A nanobody against peptide deformylase

The target was a peptide deformylase from the Microgenomates group, an enzyme that removes the formyl group from newly made proteins. The site consisted mostly of loops, with helices and strands supplying further hydrophobic surface. Every structure and binding effect described here was predicted by computation, and none was measured.

Target sequence: MKKIITVPHKTLRTVATDLQKSSGSSFLMQELQNALRNSNPKGAGLALPQIDSSFRGFSVFLSAEENALDTTRPSSRKQDVQMKSFINPKIVDVPSEKTFGPDSEDPILEGCLSIPTIYGPVPRFAWLRLSYLDLNFTAHEETFYGFYARVIQHEYDHLEGILFTDYSLRLELPLYQLDNGKMNSIPLDIVKTW

Starting nanobody: DVQLVESGGGLVQAGGSLGLSCAASGTIVRNAIAGWYRQAPGKQREMVATSQSETTIYYADSAKGRFTISRDNAKNTVYLQMNSLKPEDTAVYYCNYVKVITDFFLSLYWGQGTQVTVSS

Modelled complex:
Amino acid sequence: MKKIITVPHKTLRTVATDLQKSSGSSFLMQELQNALRNSNPKGAGLALPQIDSSFRGFSVFLSAEENALDTTRPSSRKQDVQMKSFINPKIVDVPSEKTFGPDSEDPILEGCLSIPTIYGPVPRFAWLRLSYLDLNFTAHEETFYGFYARVIQHEYDHLEGILFTDYSLRLELPLYQLDNGKMNSIPLDIVKTW
Amino acid sequence: DVQLVESGGGLVQAGGSLGLSCAASGTIVRNAIAGWYRQAPGKQREMVATSQSETTIYYADSAKGRFTISRDNAKNTVYLQMNSLKPEDTAVYYCNYVKVITDFFLSLYWGQGTQVTVSS
């Protein structure tokens, strides 16, 4: 099982290249799915650069409750969580405006398996239309909304060598470290070397 | 869309006690991280106490032994009992909740704050 790499790491800053259909590509996507499925804490998504592979692939791993933002009944078992994988994705359409979540007064804070313990608000499109290949290299074009779309954009950025903290630095957005329940503001300068 | 309202602040003499409460509107799961923070004039906001679970509670060094965080999930309310108050405890006290969507996607809610003033 491949290890998830963390900042600083050159591969997290490398623009990924397209996958070609092959047994090697199929094995690589299986390694990605295994790394995500076995992540602890459980990740909502994972991109190939995060397992030290500069190719354009990511997976999303959400339960129906998580996707609906329903925190009254947390997912209790990983077998109830849906895995979907995306190869060579391209964003083909987005709205004109970005949001911090469905309620502008209650921004969603993003974290990352490659940037442990760090969280911050990130502006994302509320929906996107995405072209991609499935695991059989069959082409799809599909519109994603809401939280699922937010996760897709987070993972898509990894394929561009973009970390969510890049938005924090550029837009002067707050960053927090969550350490055993303590939410501390952290200075933005710390992320400049990541 | 959770709104948090703090109450219980006020003026108290050194050595006295105050109980703060924070009522949440909307749905809060019992495993959300609840916390109390404070900000004195000219200072950065700092953690006072957090409750990550029924058994996972953290206090700042300045609060240990004097302050107690507790929660009543049936009332969607988190409390901070403050005893043996000192003038340096003077601050605006904020409650917060961290709603966990996934382990890597959170919602953070802050109250508007309640003033605590400790006179000598």
């Amino acid at each position: 099982m491949k290890k998830i790499i963390t900042v600083p790491h050159k591969t997290l800053r490398t623009v990924a290249t397209d996958l070609q259909k092959s047994s090697g590509s199929s094995f690589l996507m299986q390694e990605l799915q295994n790394a995500l499925r076995n992540s602890n804490p459980k990740g909502a998504g994972l991109a190939l650069p995060q397992i030290d592979s500069s190719f354009r692939g990511f997976s999303v791993f959400l339960s129906a409750e998580e996707n609906a933002l329903d925190t009254t009944r947390p997912s209790s078992r990983k077998q109830d969580v849906q895995m979907k994988s995306f190869i060579n994705p391209k964003i083909v359409d987005v709205p004109s405006e970005k949001t911090f979540g469905p309620d502008s007064e209650d921004p969603i804070l993003e974290g990352c398996l490659s940037i442990p313990t760090i969280y911050g608000p990130v502006p994302r499109f509320a929906w996107l239309r995405l072209s991609y290949l499935d695991l059989n290299f069959t082409a799809h074009e599909e519109t994603f909304y809401g939280f699922y779309a937010r996760v897709i954009q987070h993972e898509y950025d990894h394929l561009e060598g973009i970390l969510f903290t890049d938005y924090s630095l550029r837009l002067e957005l707050p960053l927090y470290q969550l350490d055993n329940g303590k939410m501390n503001s952290i200075p933005l300068d710390i992320v400049k070397t990541w | 869309d959770v709104q948090l309202v703090e109450s219980g602040g006020g003026l108290v003499q050194a050595g006295g006690s105050l109980g703060l409460s924070c009522a949440a509107s909307g749905t809060i799961v019992r495993n959300a991280i609840a916390g109390w923070y404070r900000q004195a004039p000219g200072k950065q906001r700092e953690m006072v106490a957090t409750s990550q679970s029924e058994t996972t509670i953290y206090y700042a060094d300045s609060a240990k032994g004097r302050f107690t965080i507790s929660r009543d999930n049936a009332k969607n309310t988190v409390y901070l009992q403050m005893n043996s108050l000192k003038p340096e405890d003077t601050a605006v006290y904020y409650c917060n909740y961290v709603k966990v969507i996934t382990d890597f996607f959170l919602s953070l809610y802050w109250g508007q704050g309640t003033q605590v003033t400790v006179s000598s």

Residues are numbered sequentially along each chain, without an antibody numbering scheme. CDR3 formed most of the starting interface. Its Phe104 lay between the target loops bearing Pro41 and Gly111, its Phe105 reached target Phe147 and Val151, and its Leu106 paired backbones with target Leu109. The nanobody's framework and CDR2 met the target stretch from Asn180 to Met183.

In trial 1, the predicted binding verdict on D103Y was unfavorable. Binder Asp103 had rested against target Pro41 and hydrogen-bonded to the backbone of Lys42. Tyrosine kept Pro41 and a main-chain bond to target Tyr119, but traded Lys42 for the Thr117 backbone and reached Leu113. The ring may have suited this spot less well than a small acid, despite its added contact.

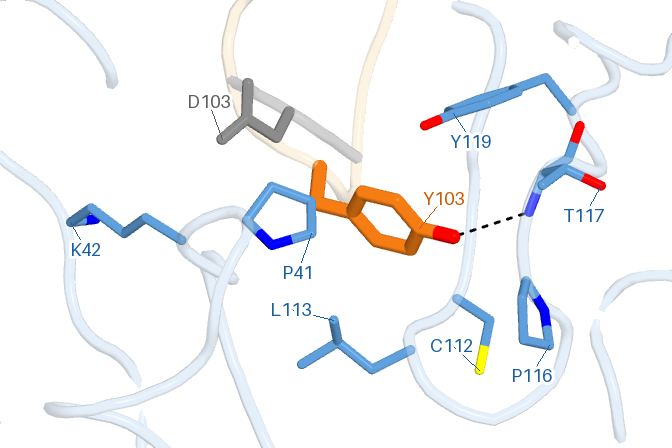
D103Y near target Pro41, Lys42, Leu113, Thr117 and Tyr119, with the old side chain gray, the new one orange and target residues blue. Throughout, dashed lines are the polar contacts of just the one model drawn; only those that persist from model to model count as bonds in the text.

Trial 2, L106Q/Y109N, left predicted affinity severely compromised. Binder Leu106 had leaned on target Tyr119, and binder Tyr109 on target Asp106, but the variant could not be placed reliably. Replacing both with polar amides probably removed useful packing, though their effects could not be separated.

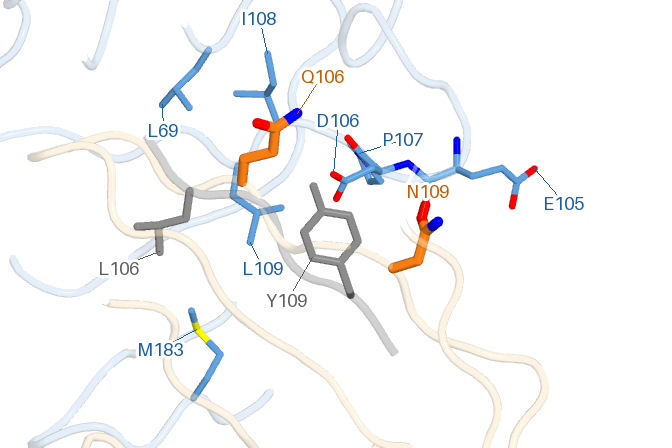
L106Q/Y109N with target Asp106, Pro107, Ile108 and Leu109.

With T102Q in trial 3, modelled binding worsened sharply. Binder Thr102 had fitted against target Glu66 and Phe147, both on helices, and no dependable binding mode emerged with glutamine. I suspect the longer side chain lacked room there.

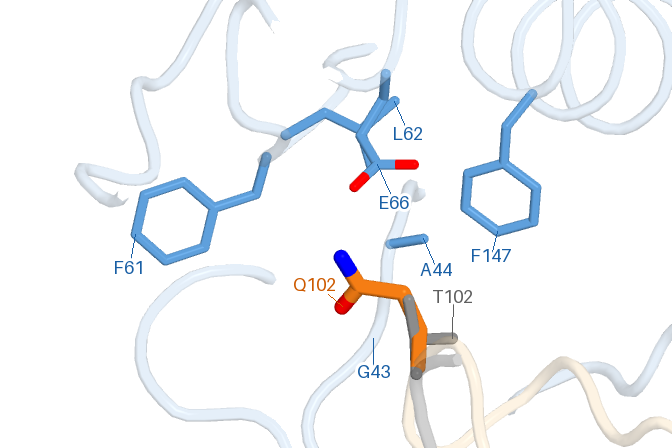
T102Q with target Ala44, Leu62, Glu66 and Phe147.

Built into the starting design in trial 4, T27V/T102I greatly loosened predicted binding. Thr27 in CDR1 had only grazed target Thr72, whereas binder Thr102 sat directly against Glu66 and Phe147. The variant's position was too uncertain to read contacts from. Location made T102I the likelier cause, but it was not tested alone.

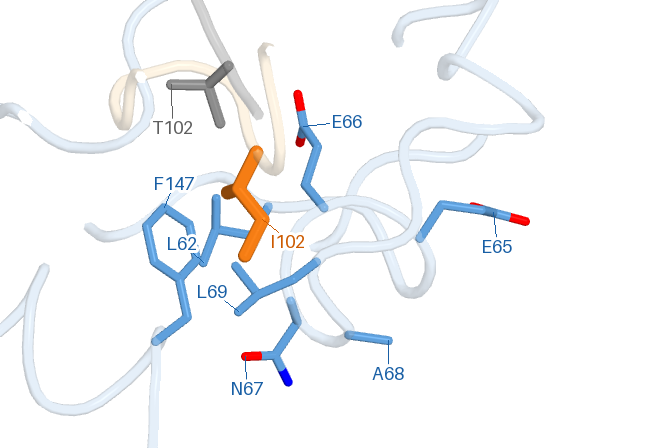
T102I, laid onto the earlier design's pose, with target Leu62, Glu66, Leu69 and Phe147.

Trial 5 examined S107Y, and the computed result was a gain over the starting design. Binder Ser107 had scarcely reached target Pro107 and Ile108, while tyrosine lay against both and against Asp106. Nearby, binder Leu106 gained packing with target Leu109, and binder Leu108 with Met183, although binder Ile33 left Leu178. The ring probably covered loop surface that serine was too small to use. This variant became the current lead.

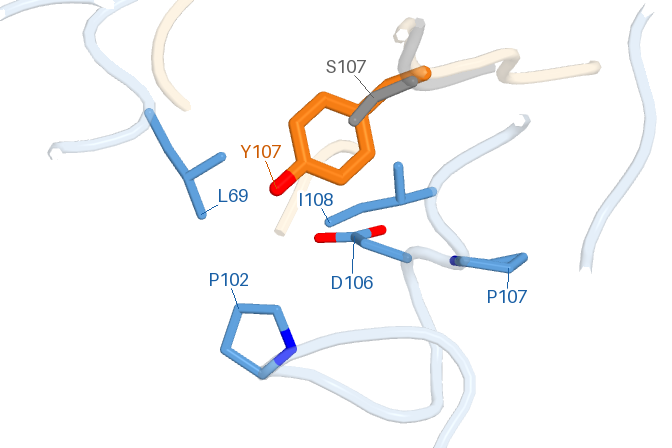
S107Y with target Asp106, Pro107 and Ile108.

I would sum up the prediction for N31E/L106D, trial 6, as far worse. Binder Asn31 had just brushed target Arg73 and Pro74, while binder Leu106 was seated against Leu109 and Tyr119. No convincing complex was obtained. Burying a carboxylate against those hydrophobic side chains should be costly, which fits the earlier loss involving glutamine at 106, although both variants carried a second substitution.

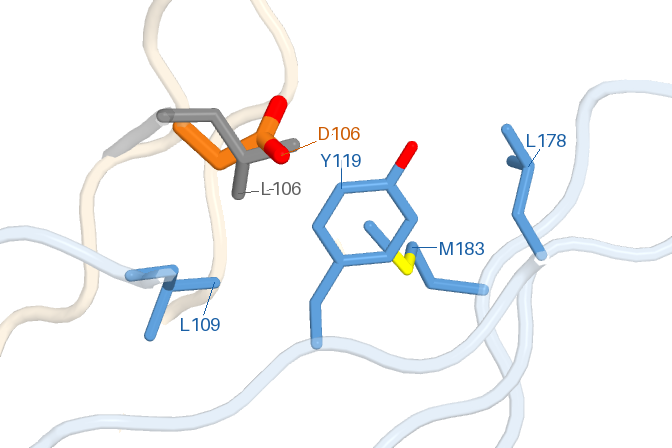
L106D with target Leu109, Tyr119, Leu178 and Met183.

For F104I in trial 7, the predicted verdict was neutral. Isoleucine preserved the main-chain hydrogen bond to target Gly111 and the contacts with Pro41, Gly43, Cys112 and Leu113, giving up Lys42. An aromatic ring therefore seemed dispensable here. With nothing gained, the current lead kept Phe104.

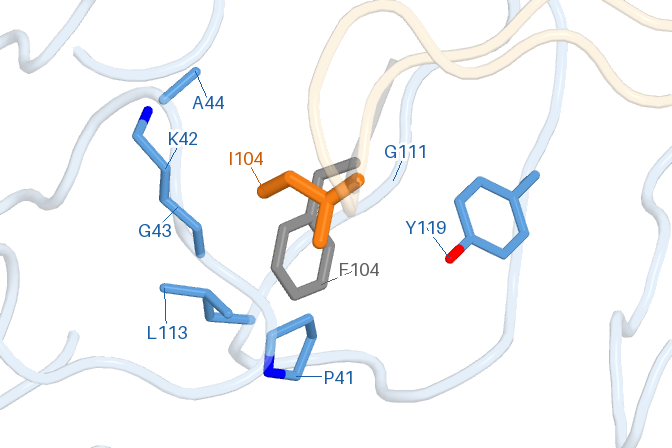
F104I with target Pro41, Lys42, Gly43, Gly111 and Leu113.

In trial 8, L108E badly compromised the expected affinity. Binder Leu108 had nestled among target Leu109, Tyr176 and Met183, and the glutamate variant found no trustworthy placement. That largely nonpolar patch presumably offered little to repay stripping water from a charge.

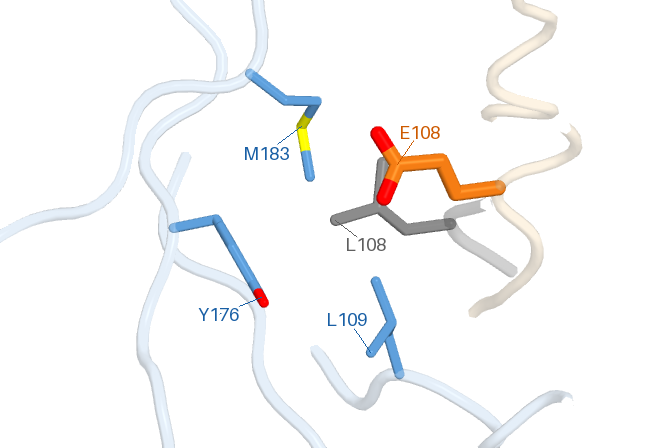
L108E with target Leu109, Tyr176 and Met183.

Computed binding with F105L/Y109I, trial 9, worsened greatly. Binder Phe105 had been surrounded by target Ala44, Ile108, Glu110, Phe147, Arg150 and Val151, whereas leucine only skimmed Ile108, Leu109 and Phe147. Binder Ile109 also failed to hold the tyrosine's contact with target Asp106. An underfilled pocket at 105 is a plausible explanation, but either substitution could have contributed.

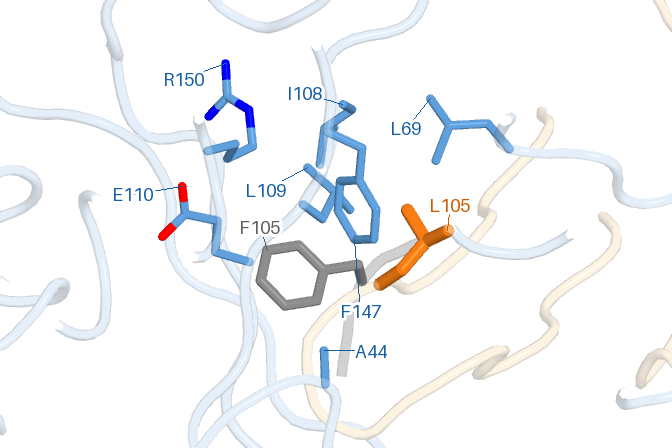
F105L with target Ala44, Ile108, Glu110, Phe147 and Arg150.

Introduced into the current lead in trial 10, V100F/L106I tightened predicted binding. Binder Val100 had made only a glancing contact with target Thr71, but phenylalanine settled on target Leu178, which binder Ile33 also regained. Binder Ile106 kept leucine's backbone pairing and its contacts with target Leu109 and Tyr119. The gain came even though binder Asp103 lost its bond to target Lys42. New hydrophobic packing around Leu178 may explain it, though neither substitution was isolated. Both were carried forward.

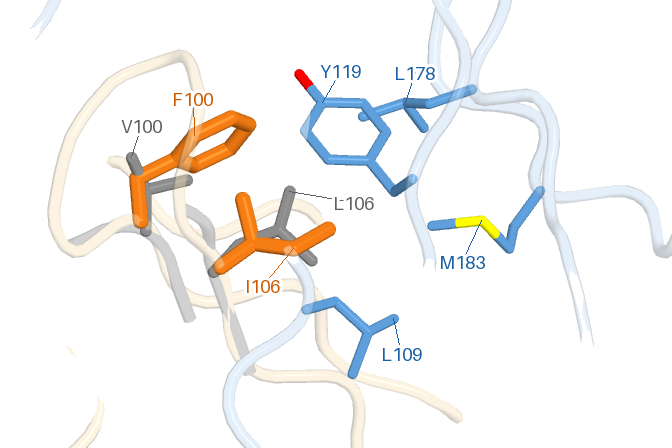
V100F/L106I with target Leu109, Tyr119, Leu178 and Met183.

Trial 11 tested V98I, and modelled binding was on a par with the current lead. Both side chains touched target Met183, and the extra carbon found no new partner. The binder retained Val98.

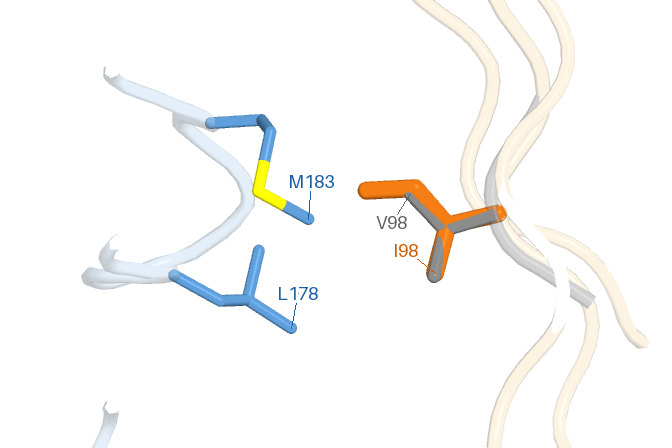
V98I with target Leu178 and Met183.

In a word, the prediction for F104L/Y107H in trial 12 was neutral. Binder Leu104 held the main-chain bond to target Gly111 and stayed against Pro41, Cys112 and Leu113, but withdrew from Lys42 and Gly43. Binder His107 gave up packing against target Pro107 while hydrogen-bonding to its backbone and to both the backbone and side chain of Asp106. Polar contacts may have offset the lost surface. Neither substitution was kept.

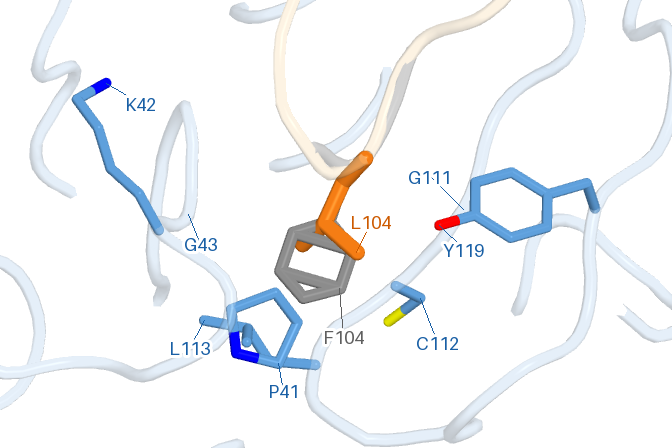
F104L with target Pro41, Gly111, Cys112 and Leu113.

Looking at V29H in trial 13, the computed verdict was neutral. Histidine lay against target Thr71 and Thr72 just as valine had, suggesting some tolerance at this CDR1 position. The current lead was unchanged.

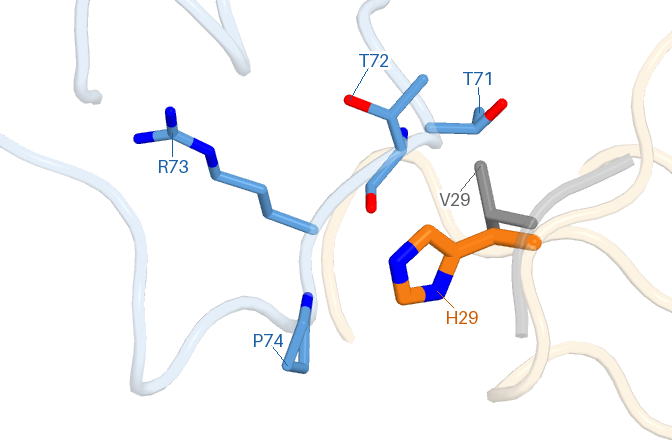
V29H with target Thr71, Thr72, Arg73 and Pro74.

Predicted affinity for I28D/Y58N, trial 14, was improved. Position 28 in CDR1 made no lasting target contact before or after. In CDR2, Tyr58 had rested on target Asn180, and asparagine instead hydrogen-bonded to that residue's backbone. Binder Asn31 also gained a bond to the target Thr72 backbone, and binder Gln52 met Gly181, while binder Val29 left Thr71. Both loops may have settled more favorably, so the credit belongs to the pair, which joined the current lead.

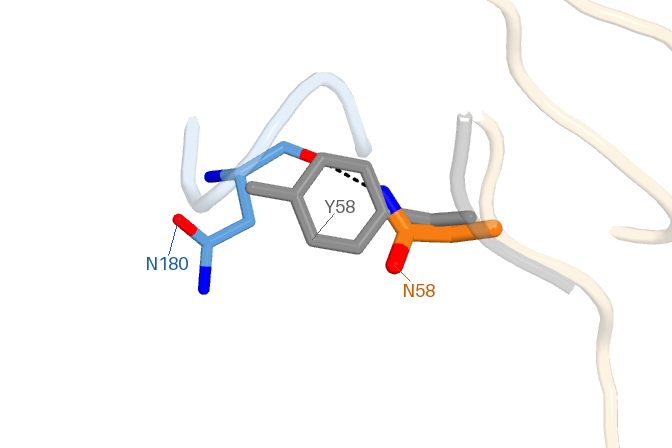
Y58N with target Asn180.

With T102I/Y107I in trial 15, expected binding became much worse. Binder Thr102 had contacted target Ala44, Glu66 and Phe147, and isoleucine exchanged Phe147 for Lys42. Binder Ile107 retained target Asp106 and Ile108 but lacked the tyrosine's reach to Thr71 and Pro107. Binder Phe104 and Phe105 also shed contacts, hinting that CDR3 sat less snugly. This was the second large loss involving T102I, again without a test of it alone.

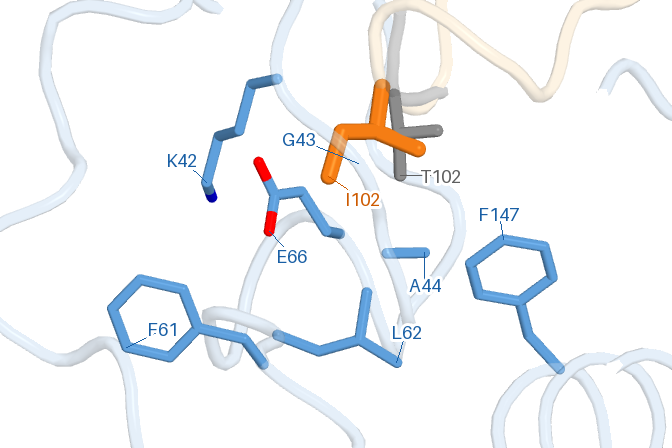
T102I with target Lys42, Ala44, Glu66 and Phe147.

Placed in the current lead in trial 16, L108F loosened modelled binding substantially. Phenylalanine met the same target residues as leucine, namely Leu109, Tyr176 and Met183. Elsewhere, binder Gln52 lost target Gly181 and binder Asp103 recovered its bond to Lys42. These small shifts do not explain so large a loss, though the ring may have fitted the patch poorly.

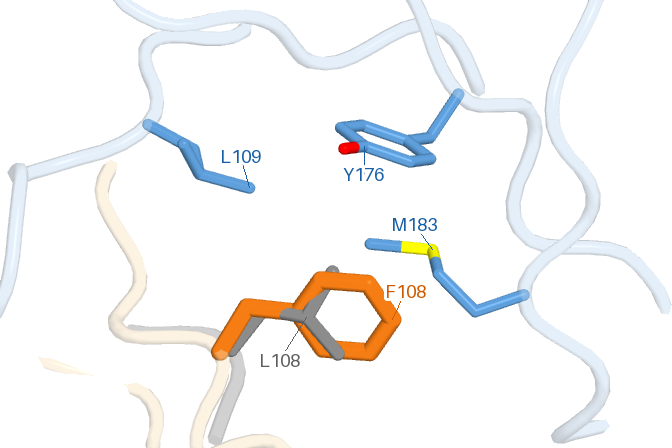
L108F with target Leu109, Tyr176 and Met183.

Trial 17 examined F100Y, and the predicted result was parity with the current lead. The ring's packing against target Leu178 gave way to light touches on Asp70, Thr71, Tyr119 and Leu178, while the backbone of binder Ile101 gained a hydrogen bond to target Lys78. These changes may have cancelled, and Phe100 stayed.

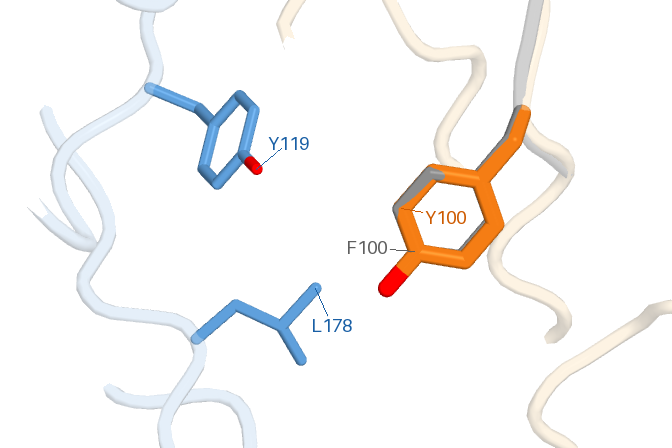
F100Y with target Tyr119 and Leu178.

My one word for the computed effect of I106A, trial 18, would be worse. Alanine preserved the backbone pairing with target Leu109 but lost the side-chain contacts with Leu109 and Tyr119. Binder Phe100 picked up Tyr119, apparently without making up the difference. This single substitution suggested that hydrophobic bulk at 106 mattered in its own right, and isoleucine was retained.

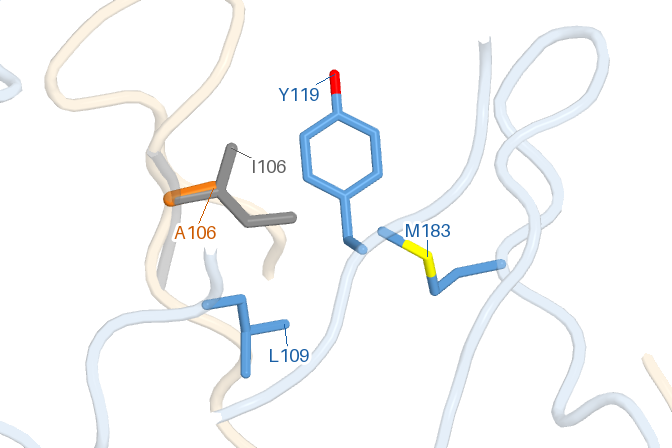
I106A with target Leu109, Tyr119 and Met183.

The best design overall came from trial 14 and carried I28D/Y58N/V100F/L106I/S107Y. It was predicted to bind far better than the starting nanobody, with a confidently modelled interface.

Final nanobody: DVQLVESGGGLVQAGGSLGLSCAASGTDVRNAIAGWYRQAPGKQREMVATSQSETTINYADSAKGRFTISRDNAKNTVYLQMNSLKPEDTAVYYCNYVKFITDFFIYLYWGQGTQVTVSS

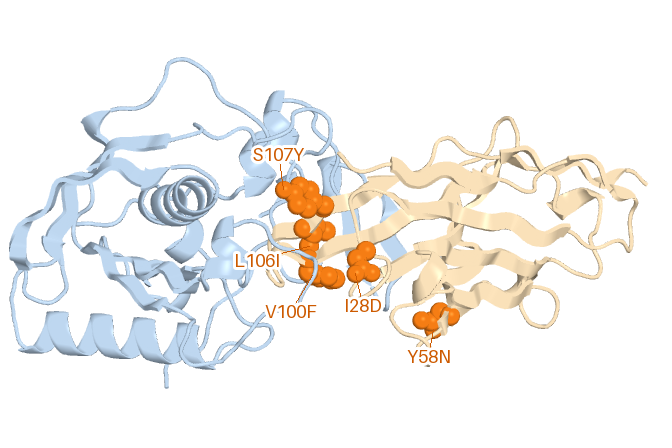
The whole final complex, with the target pale blue, the binder pale orange and the side chains that differ from the start as orange spheres.

For this target, the predictions favored an interface carried by CDR3, with backbone hydrogen bonds from binder positions 104 and 106 to target Gly111 and Leu109, and well-fitted side chains around them. In the binder, they favored compact threonine at 102, aspartate over tyrosine at 103, leucine or isoleucine at 106, and leucine at 108. Phenylalanine at 105 appeared worth keeping, although it was only replaced as part of a pair. Position 107 benefited from a tyrosine spanning target Asp106 to Ile108, with histidine a possible alternative. An aromatic residue at 100 near target Leu178 and an asparagine at 58 reaching the target Asn180 backbone each belonged to a favorable pair. Binder position 104 accepted several sizeable hydrophobic residues, and 29 and 98 tolerated the changes tried. The predictions argued against enlarging 102, shrinking 105, making 106 small or polar, and putting either an acid or a phenyl ring at 108.